A binder at this site on a bacterial GIY-YIG domain-containing protein has to satisfy two kinds of chemistry. Valine, leucine and phenylalanine side chains on helices and strands offer nonpolar surface to cover, while nearby histidines and an N-terminal loop bearing both charges call for well-placed polar partners.

Target sequence: MNEKVYFVYLLASGRNGTLYAGSTSHLVHRVFQHKSGTFDGFTRMHRVDRLVWFEVHGSAREMVVRERRIKEWQRAWKIELIEAMNPRWHDLYGELLGGVSLRPE

Starting nanobody: EVQLVESGGGLVQPGGSLRLSCAASGFVSDSIMYYWVRQAPGKGLEWVSEISDKDGETKYPQSVRGRFTISRDNAKNTLYLQMNSLRPEDTAVYYCAKLVFRRASGSGRVLRLVRGQGTLVTVSS

Here is the predicted structure of the unmutated complex.
Amino acid sequence: MNEKVYFVYLLASGRNGTLYAGSTSHLVHRVFQHKSGTFDGFTRMHRVDRLVWFEVHGSAREMVVRERRIKEWQRAWKIELIEAMNPRWHDLYGELLGGVSLRPE
Amino acid sequence: EVQLVESGGGLVQPGGSLRLSCAASGFVSDSIMYYWVRQAPGKGLEWVSEISDKDGETKYPQSVRGRFTISRDNAKNTLYLQMNSLRPEDTAVYYCAKLVFRRASGSGRVLRLVRGQGTLVTVSS
């Protein structure tokens, strides 16, 4: 049986910009929707479409719990999370499309 | 280790059709998502389709919706992209990609992205 996976993600409007937290089972599609302005009014209005962080979960429950916790975090904690993985706030969407390793190994 | 080889590209007139194939070898059970992406001359990579390994759910950007269809044949370990009503702006090198999520031996999850070498599609009169 193939394992279904789920993603919790953070978008930014730019380096140290406005943040948006979300979750999905289709990360590339969801980020595309944000970039095209067809998913969420807040991210469309504020141009919050750079994928700066994401995390993989093995169940929908874990995804929902984690997303909820991250949404409640103060900004400084979200920034710490982003910078531990992505200190330059690169848009990871292009890396997903390009096949570049998101973590060496 | 997973390897991907694309095929089926070529020269086709506007309005024509092509079917791209992506043969995969290695650990099929490690797969999470399959994609097709493309790169037009002098442009960046563009996502063109996605299929989820577990439930087969497909997604497409509006630019190809209704014209392109992604599918899998699990028995042959092969990913397909059926491209219909082709337009000159579809000219690109097409890559298949596979996002695998593997448990590392004993320690945790490792996200591994595998991409093929590409197959050229030219849509021109």

All structures and binding outcomes here are predictions, with no experimental measurement behind them. Numbering is sequential along each chain rather than by an antibody scheme, and residues belong to the nanobody unless assigned to the target. Each variant is built on the baseline, the best design up to that point.

In the starting complex, framework residues Val37, Leu45 and Trp47 gather around target Leu97, and Trp47 also lies against target Val28, His29 and Phe32. CDR2 faces target His26 and the N-terminal loop, while CDR3 reaches the target's strands and C-terminal region.

The first variant combines Ser31Arg, Glu50Ser and Leu113Met, and predicted binding is essentially unchanged. Arg31 in CDR1 gains a salt bridge to target Glu3, and Met113 in CDR3 adds contact with target Leu96 and Leu97. In CDR2, however, the short Ser50 gives up hydrogen bonds to target His26 and the His29 backbone, and Asp53 and Glu57 lose hydrogen bonds too. Gains and losses may cancel, and the starting design remains the baseline.

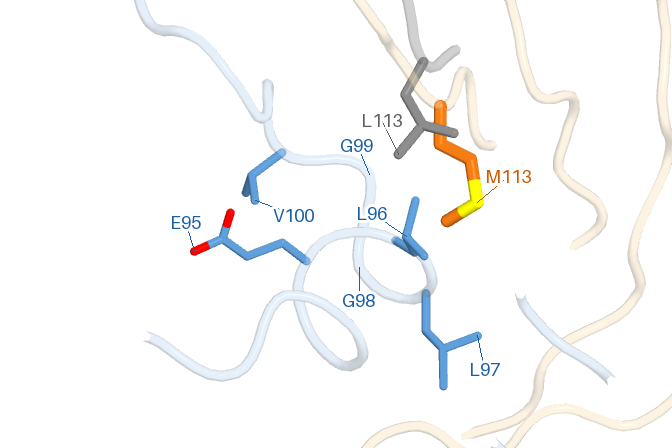
Leu113Met beside target Leu96, Leu97 and Gly99, with the old side chain in gray, the new one in orange and target residues in blue. Here and below, any dashes link polar atoms that lie close in one sampled model; the discussion ignores those that don't recur across predictions.

Ser29Gln and Met33Asn in CDR1, with Asp53Tyr in CDR2, give a poorer predicted binder. In the baseline, Met33 rests on target His26 and Asp53 hydrogen-bonds to target Asn2, which Ser29 only grazes. The variant cannot be placed reliably on the target, so disruption of these contacts is only a possible cause.

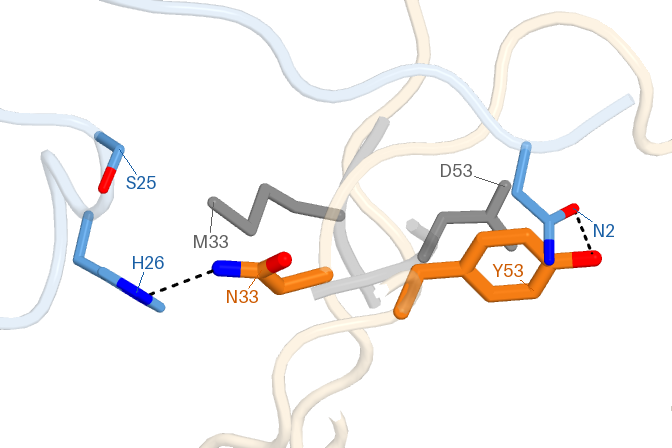
Met33Asn and Asp53Tyr with target Asn2, Ser25 and His26.

The pair Tyr35Phe and Lys54Leu is disfavored by the calculation. Tyr35 in CDR1 originally touches target Val28, while Lys54 in CDR2 runs along target Asn2 to Lys4 and hydrogen-bonds to the backbone there. Both replacements remove a polar group, but without a dependable model of the complex neither can be blamed.

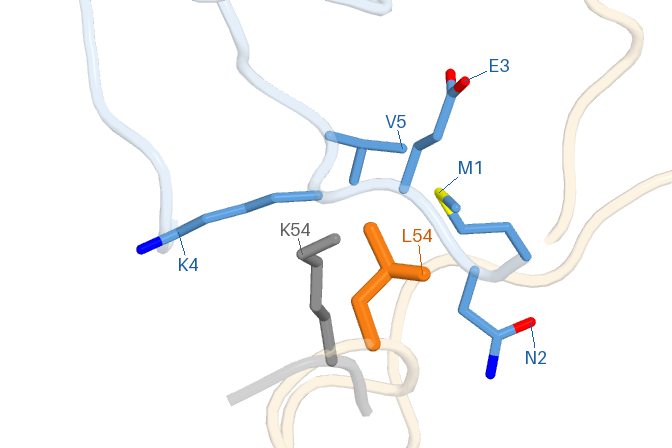
Lys54Leu near target Asn2, Glu3 and Lys4.

For Ser52Tyr alone, the predicted effect is negative. This CDR2 serine sits just within reach of target His26. A rigid aromatic ring may fit poorly there, although the variant's structure is too uncertain to show a clash.

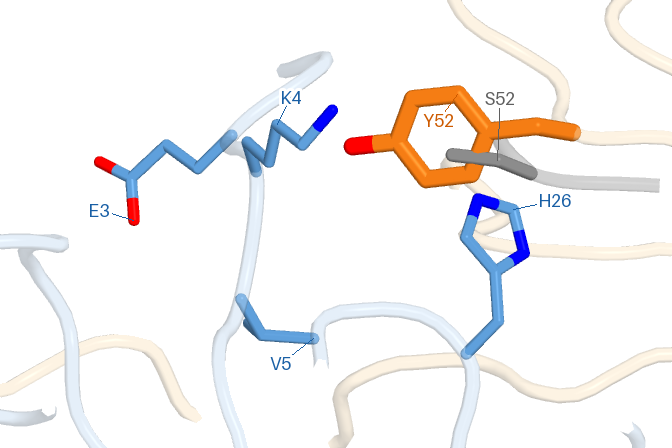
Ser52Tyr with target Lys4, Val5 and His26.

Leu113Tyr is neutral in the calculation. Where leucine meets only target Gly99, tyrosine spreads over target Leu96 to Gly99 and Leu102 and hydrogen-bonds to the backbone of target Leu97. The broader contact brings no evident advantage, and leucine stays.

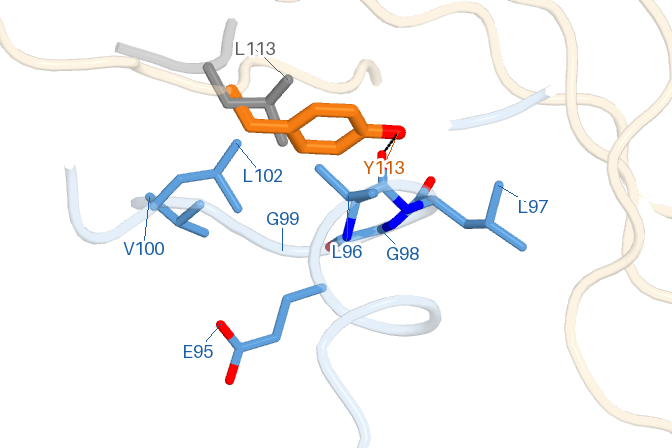
Leu113Tyr beside target Leu96 to Gly99 and Leu102.

Predicted binding is weaker with Ser29Tyr and Glu50Asp. Ser29 is peripheral, whereas Glu50 hydrogen-bonds to both target His26 and the His29 backbone. Aspartate keeps the charge but is one methylene shorter and may position it badly. No reliable complex emerges, however, and the tyrosine could also be responsible.

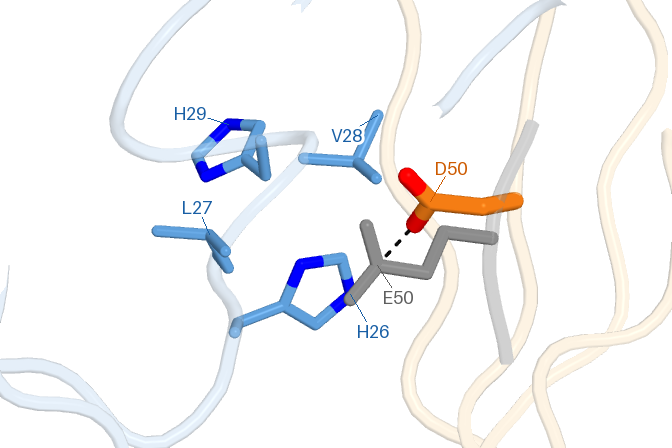
Glu50Asp with target His26, Val28 and His29.

Met33Tyr leaves predicted binding about level and is not kept. The ring maintains contact with target His26 and adds a hydrogen bond to the backbone of target Ser25. Losses nearby may offset this, including the bond from Glu50 to the target His29 backbone and the salt bridge from Asp55 to target Lys4.

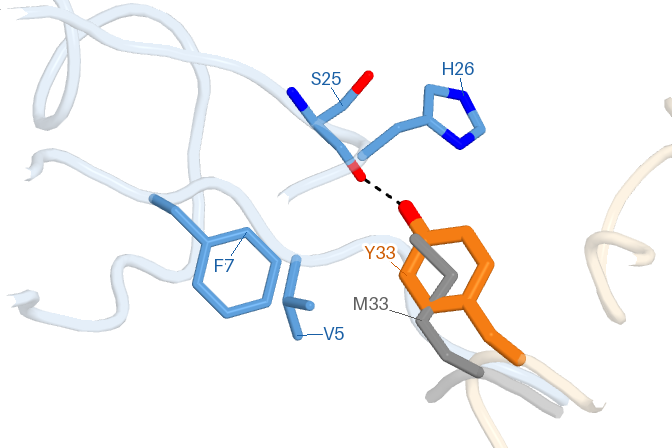
Met33Tyr next to target Ser25 and His26.

Asp53Glu with Phe101Arg makes little predicted difference, so the baseline stands. Glu53 preserves the hydrogen bond to target Asn2. In CDR3, Arg101 exchanges nonpolar contact with target Val5 and Val56 for a salt bridge to target Glu3, while Leu111 leaves target Phe54. The trade appears roughly even.

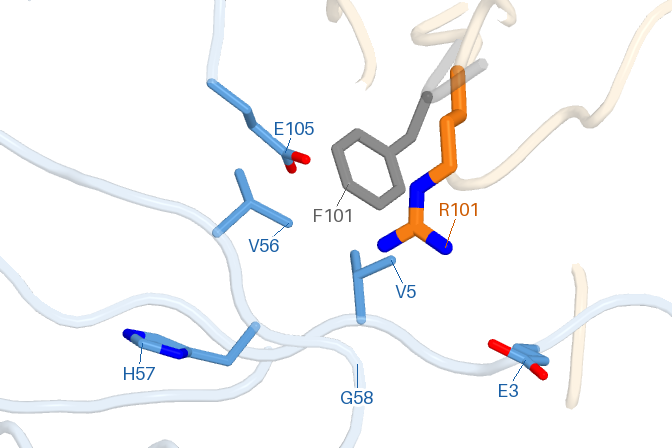
Phe101Arg with target Glu3, Val5 and Val56.

Together, Glu57Tyr, Arg109Gly and Arg112Lys produce a predicted loss. Glu57 in CDR2 hydrogen-bonds to target His26 in the baseline, whereas the two CDR3 arginines make little or no contact. Removal of the carboxylate is a plausible cause, but the variant yields no trustworthy structure to confirm it.

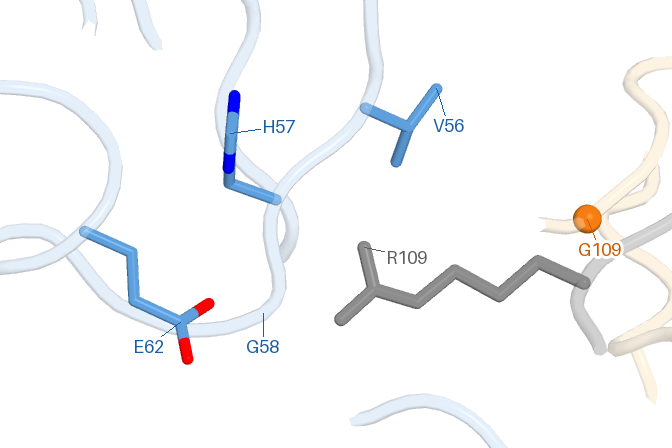
Arg109Gly near target Val56, His57 and Gly58.

Lys54Ala gives a better predicted binder and becomes the baseline. Alanine forfeits the hydrogen bond to the target Asn2 backbone and touches only target Lys4, while Leu113 picks up target Leu96. Removing a long, positive side chain beside a target lysine may relieve repulsion or crowding. Leucine also removed the charge, so its earlier result may reflect its bulk or the accompanying Tyr35Phe.

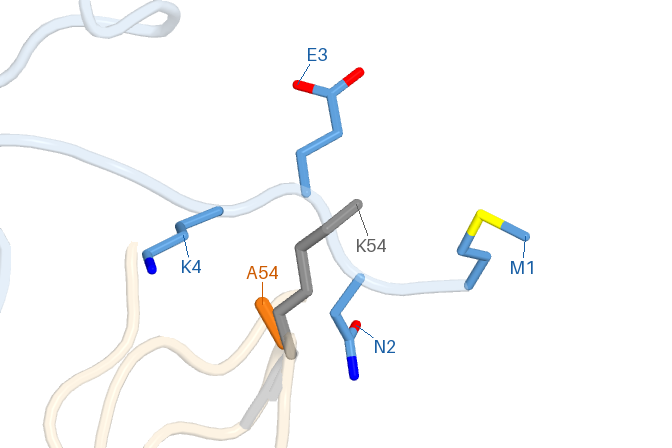
Lys54Ala beside target Asn2, Glu3 and Lys4.

The calculation disfavors Glu57Arg. The replacement reverses the charge of a hydrogen-bond partner of target His26, and no well-defined complex results. Together with the variant containing Tyr57, this suggests that an acidic acceptor suits the position.

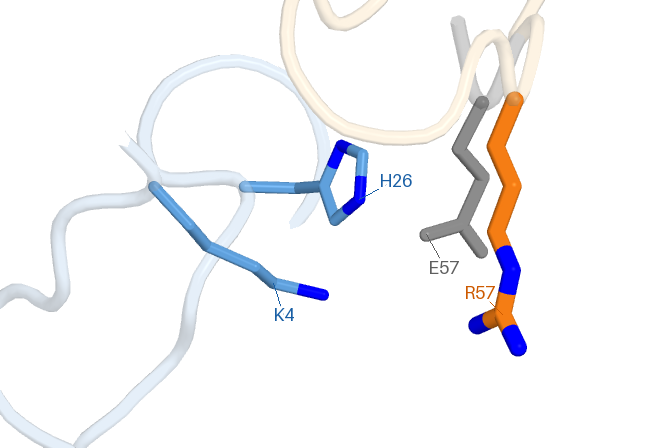
Glu57Arg with target Lys4 and His26.

With Leu113Val, predicted binding is stronger, and the replacement is carried forward. Valine retains contact with target Leu96 and Gly99, and Tyr35 gains a hydrogen bond to the backbone of target Leu96. Since methionine and tyrosine reached more of the target without evident benefit, a compact side chain may let the neighboring surfaces settle together better.

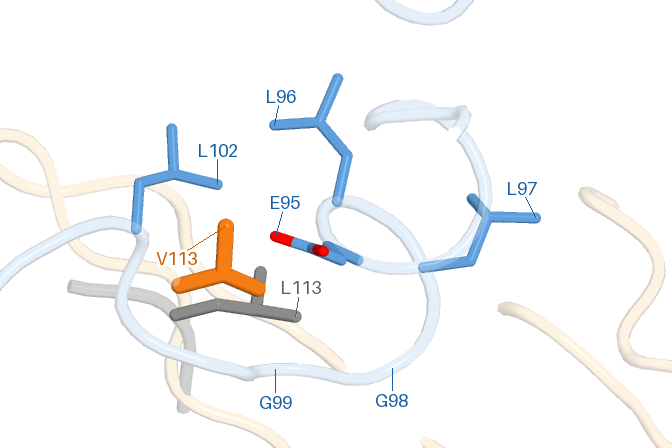
Leu113Val next to target Leu96, Leu97 and Gly99.

Asp53Trp has no appreciable predicted effect and is set aside. In the current background, aspartate and tryptophan each simply lie against target Asn2. The indole finds no additional partner, which suggests a tolerant position at the rim of the interface.

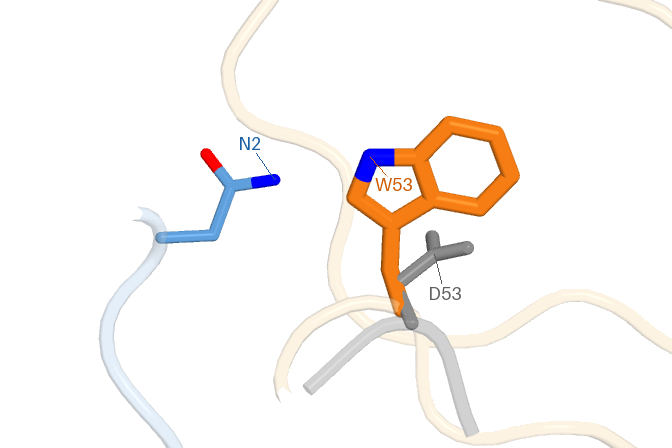
Asp53Trp beside target Asn2.

Ser52Arg with Phe101Val brings a predicted gain, and both enter the baseline. Unlike serine, Arg52 hydrogen-bonds to target Ser25, including its backbone, and to target His26, despite lying against the like-charged target Lys4. A flexible chain tipped with hydrogen-bond donors may fit where tyrosine did not. Val101 touches target Val5 in place of Val56, while Arg109 reaches target Val56 and forms a salt bridge with target Glu3. Some contacts disappear, including the salt bridge from Asp55 to target Lys4, and the two replacements' contributions cannot be separated.

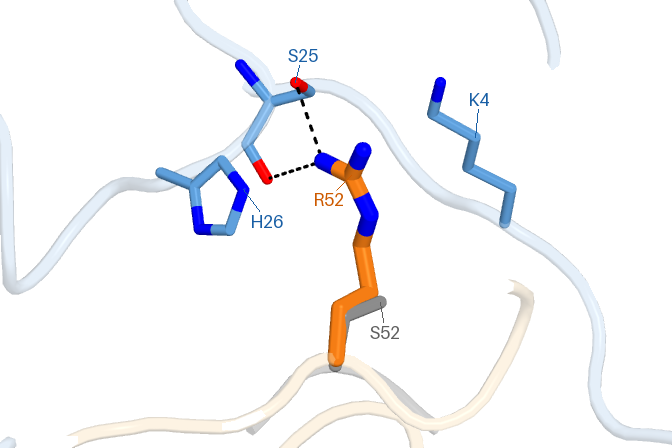
Ser52Arg with target Lys4, Ser25 and His26.

Val28Ser and Val101Met leave the prediction much as it was, and neither is retained. The nanobody's Val28, in CDR1, only brushes target Asn2, and serine makes no lasting contact. Met101 shifts from target Val5 to Val56 as Arg109 withdraws from the latter, apparently just redistributing contact.

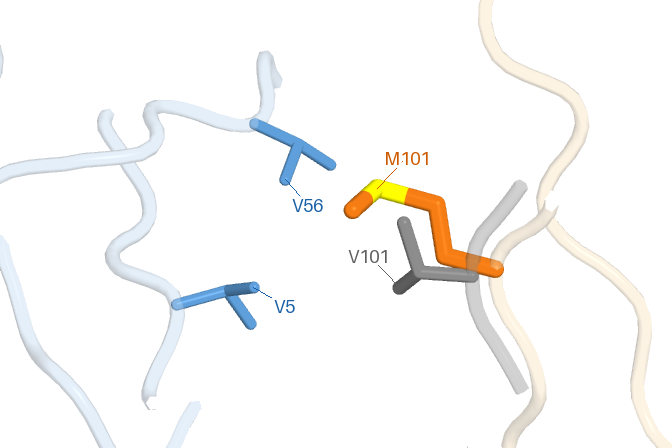
Val101Met near target Val5 and Val56.

The predicted effect of Tyr35Glu, Asp53Gln and Ala104Val is positive, and all three are carried forward. Glu35 touches target Val28 and abandons the tyrosine's contacts with target Leu96 and Leu97, including the backbone hydrogen bond. Gln53 loses the hydrogen bond that aspartate had regained with target Asn2, and CDR3 position 104 has no steady partner before or after. Elsewhere, Ala54, Val101 and Arg109 gain contact with target Asn2, Val56 and Gly58, respectively. These shifts do not clearly explain the result or single out one replacement.

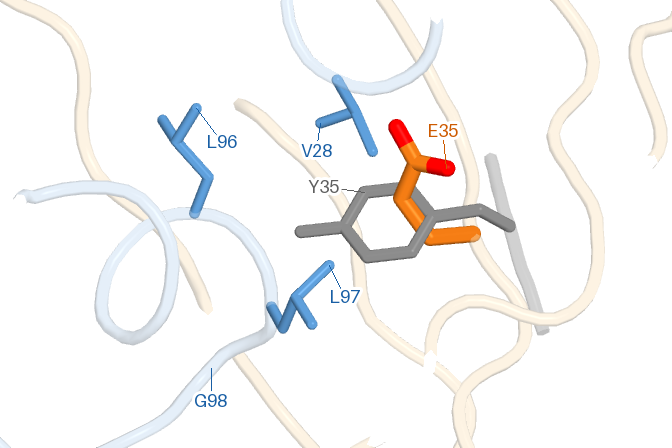
Tyr35Glu with target Val28, Leu96 and Leu97.

Lys59Tyr is neither favored nor disfavored by the calculation, and lysine remains. Either side chain at this CDR2 position lies against target His26 and His29. Framework Arg115 recovers a hydrogen bond to the backbone of target Gly98, but Arg52 and Glu57 lose theirs to target His26, possibly balancing it.

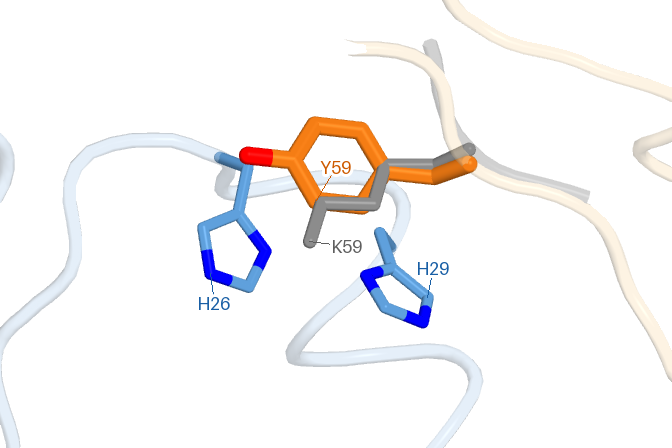
Lys59Tyr beside target His26 and His29.

The best design overall carries Tyr35Glu, Ser52Arg, Asp53Gln, Lys54Ala, Phe101Val, Ala104Val and Leu113Val. It is a far better predicted binder than the starting nanobody, and its interface is modelled with confidence.

Final sequence: EVQLVESGGGLVQPGGSLRLSCAASGFVSDSIMYEWVRQAPGKGLEWVSEIRQADGETKYPQSVRGRFTISRDNAKNTLYLQMNSLRPEDTAVYYCAKLVVRRVSGSGRVLRVVRGQGTLVTVSS

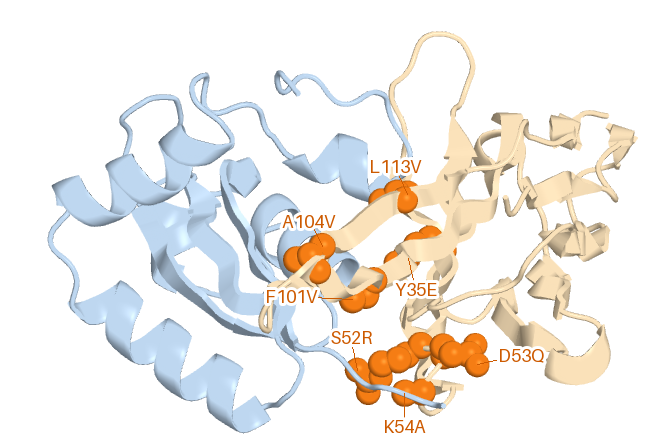
The final complex, with the target in pale blue, the nanobody in pale orange and side chains that differ from the start as orange spheres.

For this target, the predictions favor a nonpolar surface adjoining a polar network. Framework Val37, Leu45, Trp47 and Pro61, which were never varied, cover target Leu97 and the helix bearing target Val28 and Phe32. In CDR3, Val101 and Leu111 meet target Val5, Phe7, Phe54 and Val56, while Arg103 and Arg109 pair with target Glu3. Around target His26, the favored arrangement is glutamate at positions 50 and 57 with arginine at 52, although that arginine was tested only alongside Val101. Glu35, Gln53 and Val104 are likewise supported only as a group.

The clearest individual preferences are for small side chains: alanine at 54 beside target Lys4, and valine at 113 beside target Leu96. The predictions argue against tyrosine at 52 and against giving up the acid at 57, and they show no reward for extra bulk at 53 or 113.